A methionine on one of the target's helices sits at the heart of this binding site, where aromatic, aliphatic and polar side chains of a nanobody gather around it. The target is an SCP2 sterol-binding domain-containing protein from Bacilli.

Target sequence: MSAQEVLQKIVEKVNREPGEVQGMNVIYQFELSNQETHQVRLHHDQAAYTEGSPEKADCTLICSQENFIKLVEGKLNPTTAMMTGKLKIKGNLSLAVKLQSILKAYQ

Starting nanobody: QLQLVESGGGLVQAGGSLRLSCTASGSAFIMGWFRQGPGKEREFVAVIDFLLGFTYYVDSVKGRFTISRDNAKNTLYLQMNSLKSEDTAVYYCAALVLKYGETKTYWGKGTRVTVSS

A model of the two together, with the target as the first chain:
Amino acid sequence: MSAQEVLQKIVEKVNREPGEVQGMNVIYQFELSNQETHQVRLHHDQAAYTEGSPEKADCTLICSQENFIKLVEGKLNPTTAMMTGKLKIKGNLSLAVKLQSILKAYQ
Amino acid sequence: QLQLVESGGGLVQAGGSLRLSCTASGSAFIMGWFRQGPGKEREFVAVIDFLLGFTYYVDSVKGRFTISRDNAKNTLYLQMNSLKSEDTAVYYCAALVLKYGETKTYWGKGTRVTVSS
């Protein structure tokens, strides 16, 4: 399953039950090792997926596609991934911590 | 550049206890302990998130090891109880900071723990 498919499924789940993202107005960016870039915008209790980087992101996650899939599937701990360099964060670290709780809620 | 200095390693009998210390030259967002046993890759042991206070442990040490911090001394601790021979390793302190807007991990040089049966 591709990173785009994974992100689109998360966006669908958020839009179905947006409670975990209520009140958020942020753009997450994902920079994967295959030079793919993806954005997820959270705005007005909705999520939207966009390929590329059309907007300025508030929090950028940098990792391999394999490690990204493991993070979403709960097979790789985000804190451990940051400590070992498997996940790098640019921008707002608090948003990266919030993303962990979001991903857990929509697994 | 953040400097990390570990201490407290040594030889201990199985069932015994040791307390490791790591003194940091500055602040970090997340600090933790990793270990590398003979012929093994470095593995995660425990972390503490200073912003939210979360702690997390590898399953093999849960209930036996406790990670903690003394903010006044800028020192991270690992209390290791009920030690087993498989806990024999070099233990490394690690710290996560922001550098140039991106996360970066610094490592100490390690302290050796040997658990004899």
């Amino acid at each position: 399953m591709s990173a785009q498919e994974v992100l689109q499924k998360i966006v669908e789940k958020v839009n179905r039950e947006p409670g975990e993202v209520q009140g958020m107005n942020v753009i997450y960016q994902f920079e994967l090792s295959n030079q793919e870039t993806h954005q997820v915008r959270l705005h007005h209790d909705q999520a939207a997926y966009t390929e590329g980087s059309p907007e300025k992101a508030d929090c950028t996650l940098i990792c391999s596609q394999e490690n990204f899939i493991k993070l979403v599937e709960g097979k790789l701990n985000p804190t451990t991934a940051m400590m070992t360099g498997k996940l790098k964060i640019k921008g707002n670290l608090s948003l990266a911590v919030k993303l962990q709780s979001i991903l857990k809620a929509y697994q | 550049q953040l400097q990390l200095v570990e201490s407290g390693g040594g030889l201990v009998q199985a069932g015994g206890s040791l307390r490791l210390s790591c003194t940091a030259s500055g602040s970090a967002f997340i600090m933790g302990w990793f270990r590398q046993g003979p012929g093994k890759e470095r593995e995660f042991v425990a972390v503490i998130d200073f912003l939210l206070g979360f702690t997390y442990y590898v399953d093999s040490v849960k209930g036996r090891f406790t990670i903690s911090r003394d903010n006044a001394k800028n020192t991270l601790y690992l209390q290791m109880n009920s030690l087993k021979s498989e806990d024999t390793a070099v233990y490394y302190c690690a710290a996560l900071v922001l550098k140039y807007g991106e996360t970066k991990t610094y490592w100490g040089k390690g302290t050796r723990v040997t658990v004899s049966s």

Numbering runs sequentially along each chain, without an antibody scheme. The methionine is target M83, met by binder F34, L96 and T105. Nearby, binder T103 pairs backbone to backbone with I89 on a target strand, and binder E102 forms a salt bridge with target K88. All structures here are modeled, and each verdict on binding is a prediction drawn from them, not a measurement. Every candidate is built on, and compared with, the best design so far, called the reference.

The first candidate, L96F, is predicted to diminish binding. The leucine rests against target M82 and M83, while the phenylalanine version finds no reliable pose. A rigid ring may be too bulky for that space.

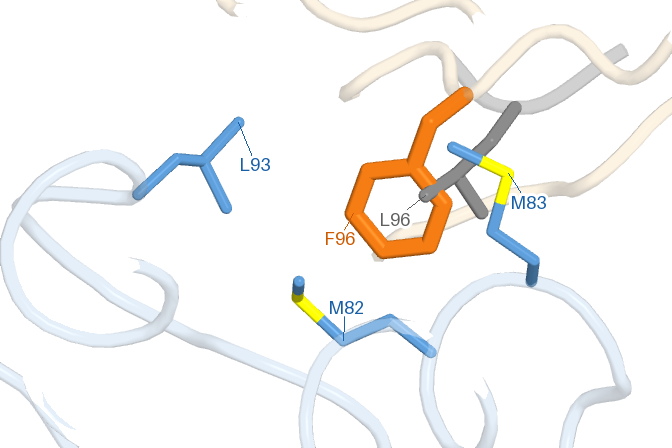
L96F beside target M82, M83 and L93, with the old side chain in gray, the new one in orange and target residues in blue. Each close-up shows one of several predicted models, with close polar atoms joined by dashes; some don't hold up in repeat predictions, and the text doesn't count them.

M31V ranks lower than the reference. Binder M31 has no lasting contact with the target, yet with valine the docking becomes uncertain. The methionine may support the nanobody's own structure.

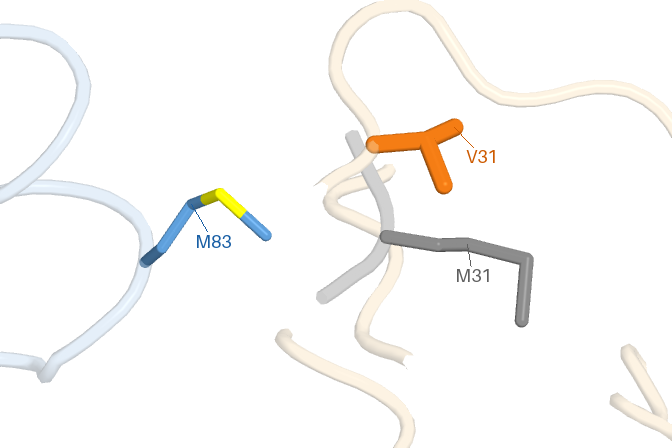
M31V with target M83.

With I30T, predicted binding is essentially unchanged. The isoleucine only grazes target M82 and M83, whereas threonine settles against M83, and binder G101 gains a backbone hydrogen bond to target G91. The added contacts bring no clear advantage, so the reference stays.

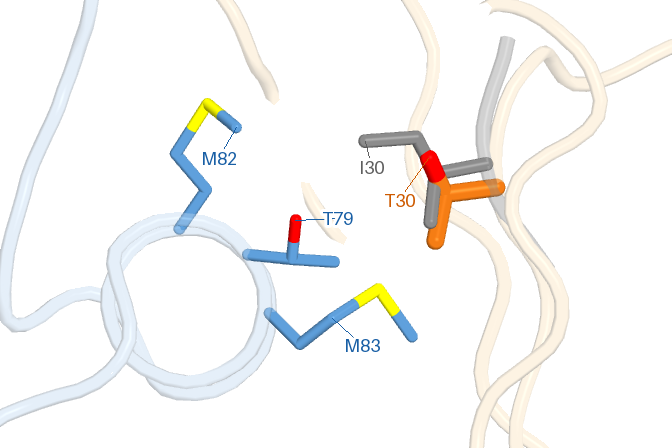
I30T with target T79, M82 and M83.

A95N ranks level with the reference and is set aside. Both side chains merely brush target M83. Elsewhere, binder I30, L51 and F54 pick up contacts with target M82, S94 and S101, respectively, while the salt bridge to target K88 disappears. These changes may cancel.

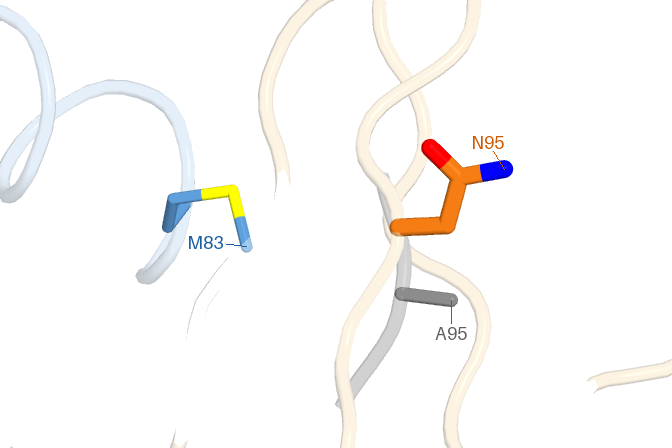
A95N with target M83.

The replacement L96I is expected to leave affinity about the same. Isoleucine covers target M82 and M83 as leucine does, and binder L51 reaches target S94. An isomer seems tolerable in this setting, but the reference keeps leucine.

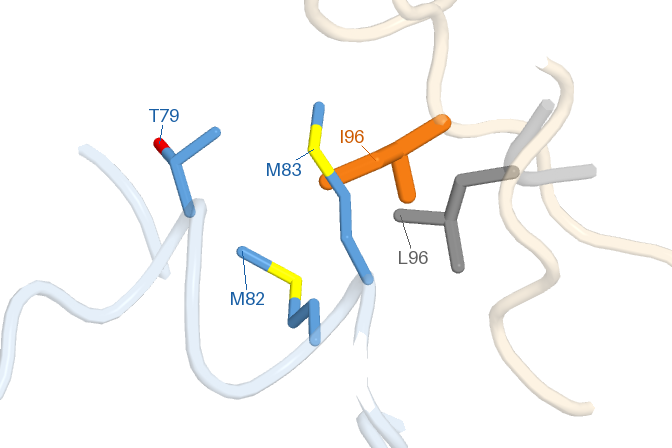
L96I with target T79, M82 and M83.

T55I is predicted to boost binding greatly, and it becomes the reference. Neither residue has a steady hold on the target. The gains lie nearby: binder D49 now touches and hydrogen-bonds to target T79, and binder L51 meets target L93. Exchanging a hydroxyl for more hydrocarbon may reposition this stretch of the nanobody so that its neighbors fit better.

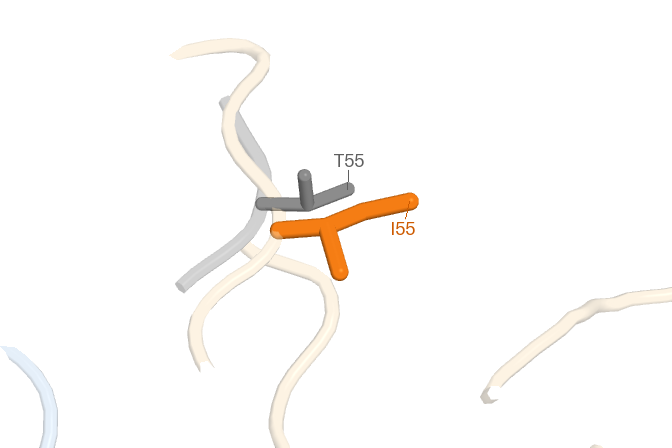
T55I, with no target residue near enough to draw.

A94M is predicted to destabilize the complex severely. The alanine lies at the fringe of target M83, and with methionine no dependable pose emerges. There is probably too little room for a long side chain.

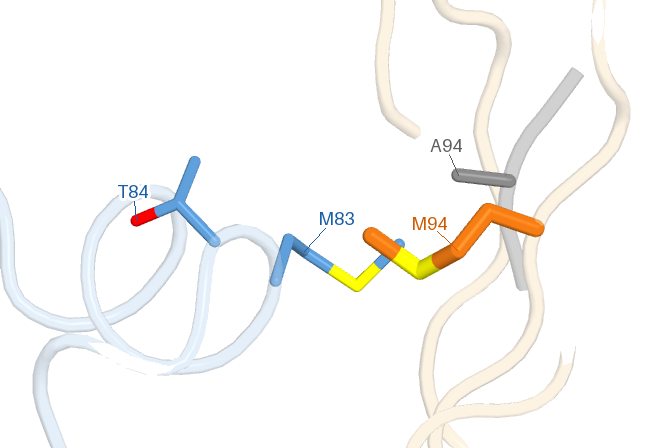
A94M with target M83 and T84.

E102W is expected to reduce affinity. Tryptophan gives up the glutamate's salt bridge and packing with target K88, keeps K90, and reaches I62 and I89. Binder F54 and L96 gain contacts with target V97 and L93, but binder D49 lets go of target T79 and binder L51 leaves target V97. Accommodating the large ring may shift the binder at the expense of more useful interactions.

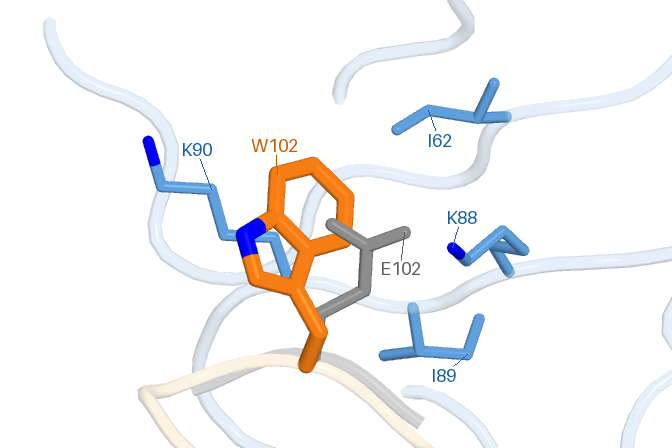
E102W with target I62, K88, I89 and K90.

L96I, now on the reference carrying T55I, ranks far lower. Leucine's fit against target M82 and M83 gives way to an uncertain pose. The same replacement was neutral earlier, which suggests that the arrangement with I55 is less tolerant of branching close to the backbone here.

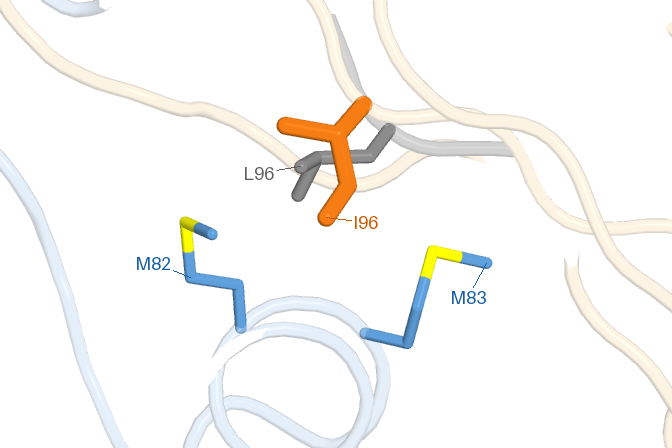
L96I with target M82 and M83.

E102I is expected to enhance affinity and joins T55I in the reference. Isoleucine cannot form a salt bridge, and binder L51 loses touch with target V97, but the packing against target K88 and K90 survives. Lysine has a long hydrocarbon stem beneath its charge, and a medium-sized nonpolar residue may suit those stems better than glutamate or bulky tryptophan does.

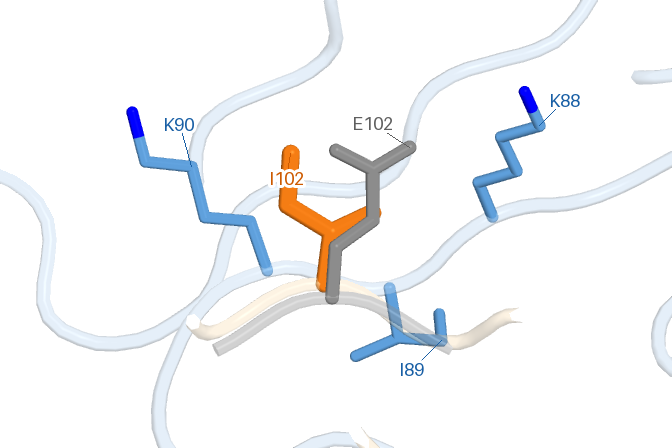
E102I with target K88, I89 and K90.

Adding a methyl group through G101A is predicted to diminish binding. The backbone hydrogen bond to target G91 remains, but binder L98 comes away from target L93. Glycine may allow a loop shape that satisfies both contacts at once.

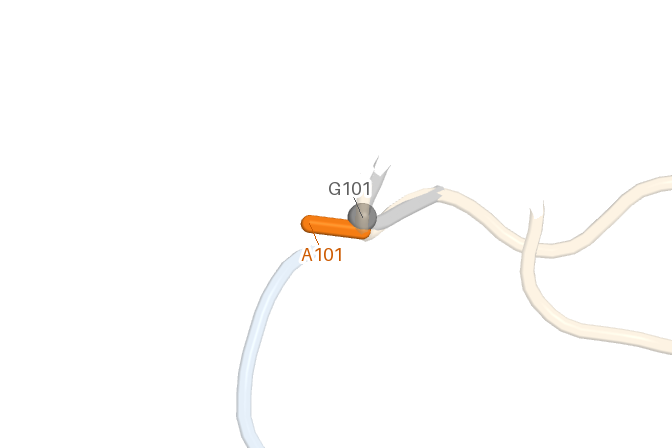
G101A, with no target residue close enough to show.

L98M makes no appreciable difference to the ranking, and leucine stays. Both side chains lie against target L93, which appears to accept either nonpolar partner.

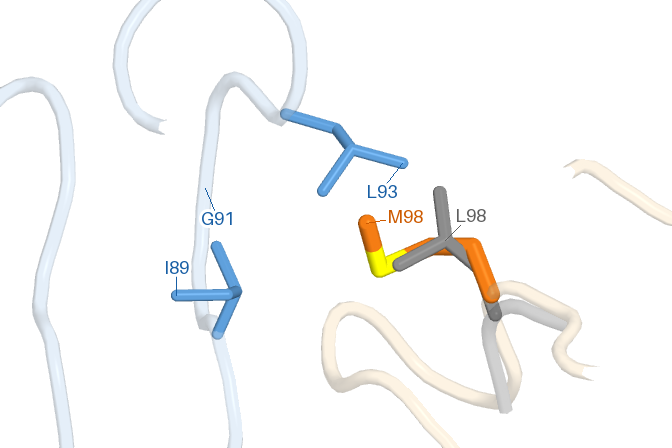
L98M with target I89, G91 and L93.

For G32I, the prediction is a sharply destabilized complex. Glycine sits just within reach of target M83, and the isoleucine variant cannot be placed with confidence. A branched side chain probably takes up space that the target methionine needs.

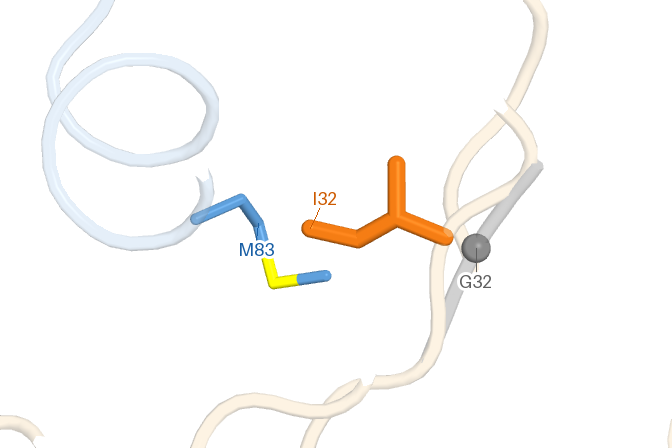
G32I near target M83, with the variant overlaid on the earlier design's pose.

L96W ranks far below the reference. Leucine contacts target M82 in this reference, while tryptophan yields no convincing pose. Together with the phenylalanine and isoleucine results, this points to a spot that is selective about both size and shape.

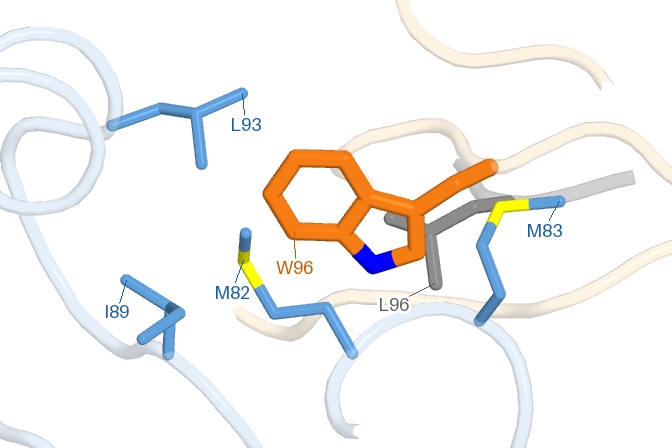
L96W with target M82, M83, I89 and L93.

F54R is predicted to stabilize the complex and is carried forward with T55I/E102I. The phenylalanine has no persistent target contact, and the arginine lands near target K104, a pairing of positive charges that would normally be unfavorable. Binder L96 regains target M83, while binder V47 leaves target T79 and binder T105 loses its hydrogen bond to the target M82 backbone. These contacts do not readily explain the improvement.

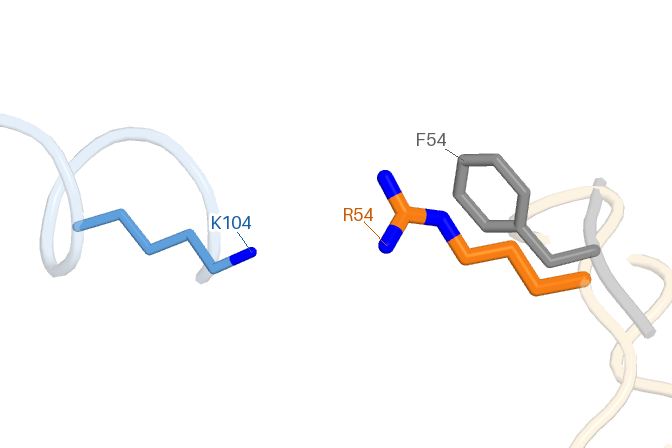
F54R with target K104.

T103S is expected to reduce affinity substantially. Serine preserves the threonine's hydrogen bonds and packing with target I89. Farther away, however, binder D49 separates from target T79 and binder G101 loses its bond to target G91. New contacts from binder L51 and L96 to target S94 and L93 apparently fail to compensate. Threonine's methyl group may help hold the strand, and with it the whole binder, in position.

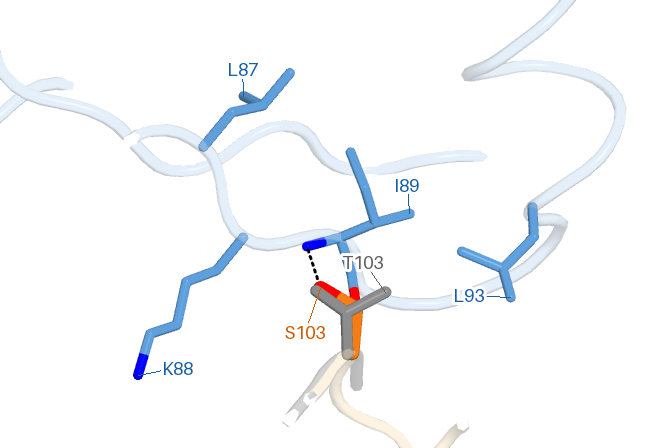
T103S with target L87, K88, I89 and L93.

L52G is predicted to diminish binding markedly. Removing the side chain ends its contact with target V97, and the hydrogen bond from binder D49 to target T79 also goes, although binder V47 returns to that threonine. Lost nonpolar packing and a looser loop are both plausible causes.

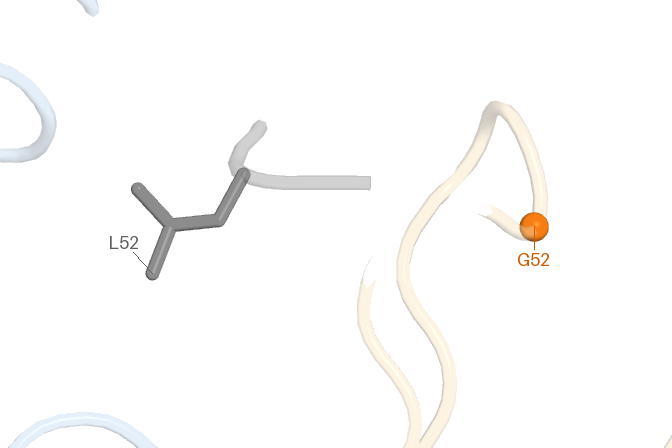
L52G, with the old binder overlaid on the new pose and no target residue near enough to draw.

I102V ranks about even with the reference, which keeps isoleucine. Valine lies against target K88 and K90 in the same way, consistent with a compact nonpolar side chain being enough there.

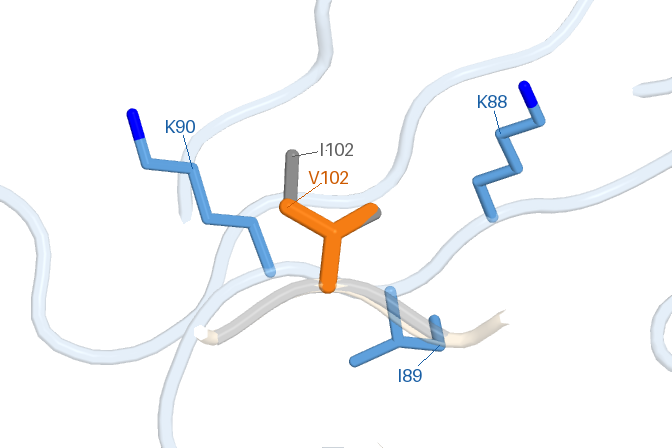
I102V with target K88, I89 and K90.

The best design overall is F54R/T55I/E102I. It ranks far higher than the starting nanobody, and its interface is modeled with confidence.

Final sequence: QLQLVESGGGLVQAGGSLRLSCTASGSAFIMGWFRQGPGKEREFVAVIDFLLGRIYYVDSVKGRFTISRDNAKNTLYLQMNSLKSEDTAVYYCAALVLKYGITKTYWGKGTRVTVSS

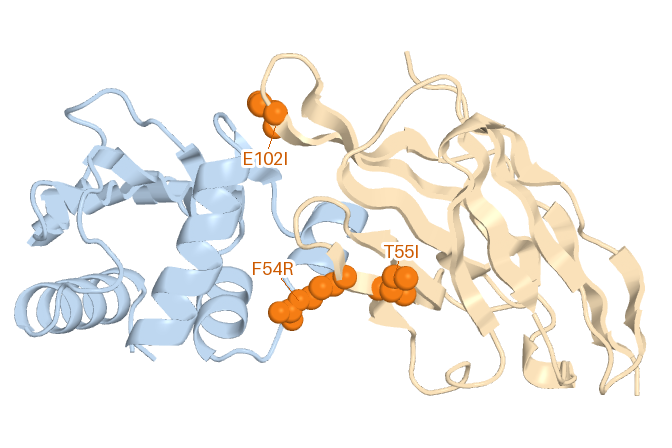
The whole final complex, with the target in pale blue, the binder in pale orange and the side chains that differ from the start as orange spheres.

What the predictions favor against this target is, first, a snug and largely nonpolar surround for target M82 and M83, supplied by binder I30, F34, L96 and T105. Leucine is the dependable choice at binder position 96, where aromatic rings fare poorly and isoleucine depends on context. Binder G32 and A94 are best left small, and M31 is preferred over valine.

Along the target strand from K88 to the loop residue G91, the models favor backbone pairing through binder G101 and T103, where even alanine and serine, respectively, carry a cost. Between them, position 102 does best with isoleucine or valine against the target lysines. The salt bridge is dispensable, and tryptophan is one to avoid.

Finally, the favored design covers target L93 and V97 with nonpolar side chains: binder F29, L51 and either leucine or methionine at 98 for the former, and binder L52, which should not be cut back to glycine, for the latter. The hydrogen bond from binder D49 to target T79 looks worth preserving, since every candidate seen to lose it ranks lower. Isoleucine at binder position 55 and arginine at 54 are also favored, though neither makes an obviously attractive contact with the target.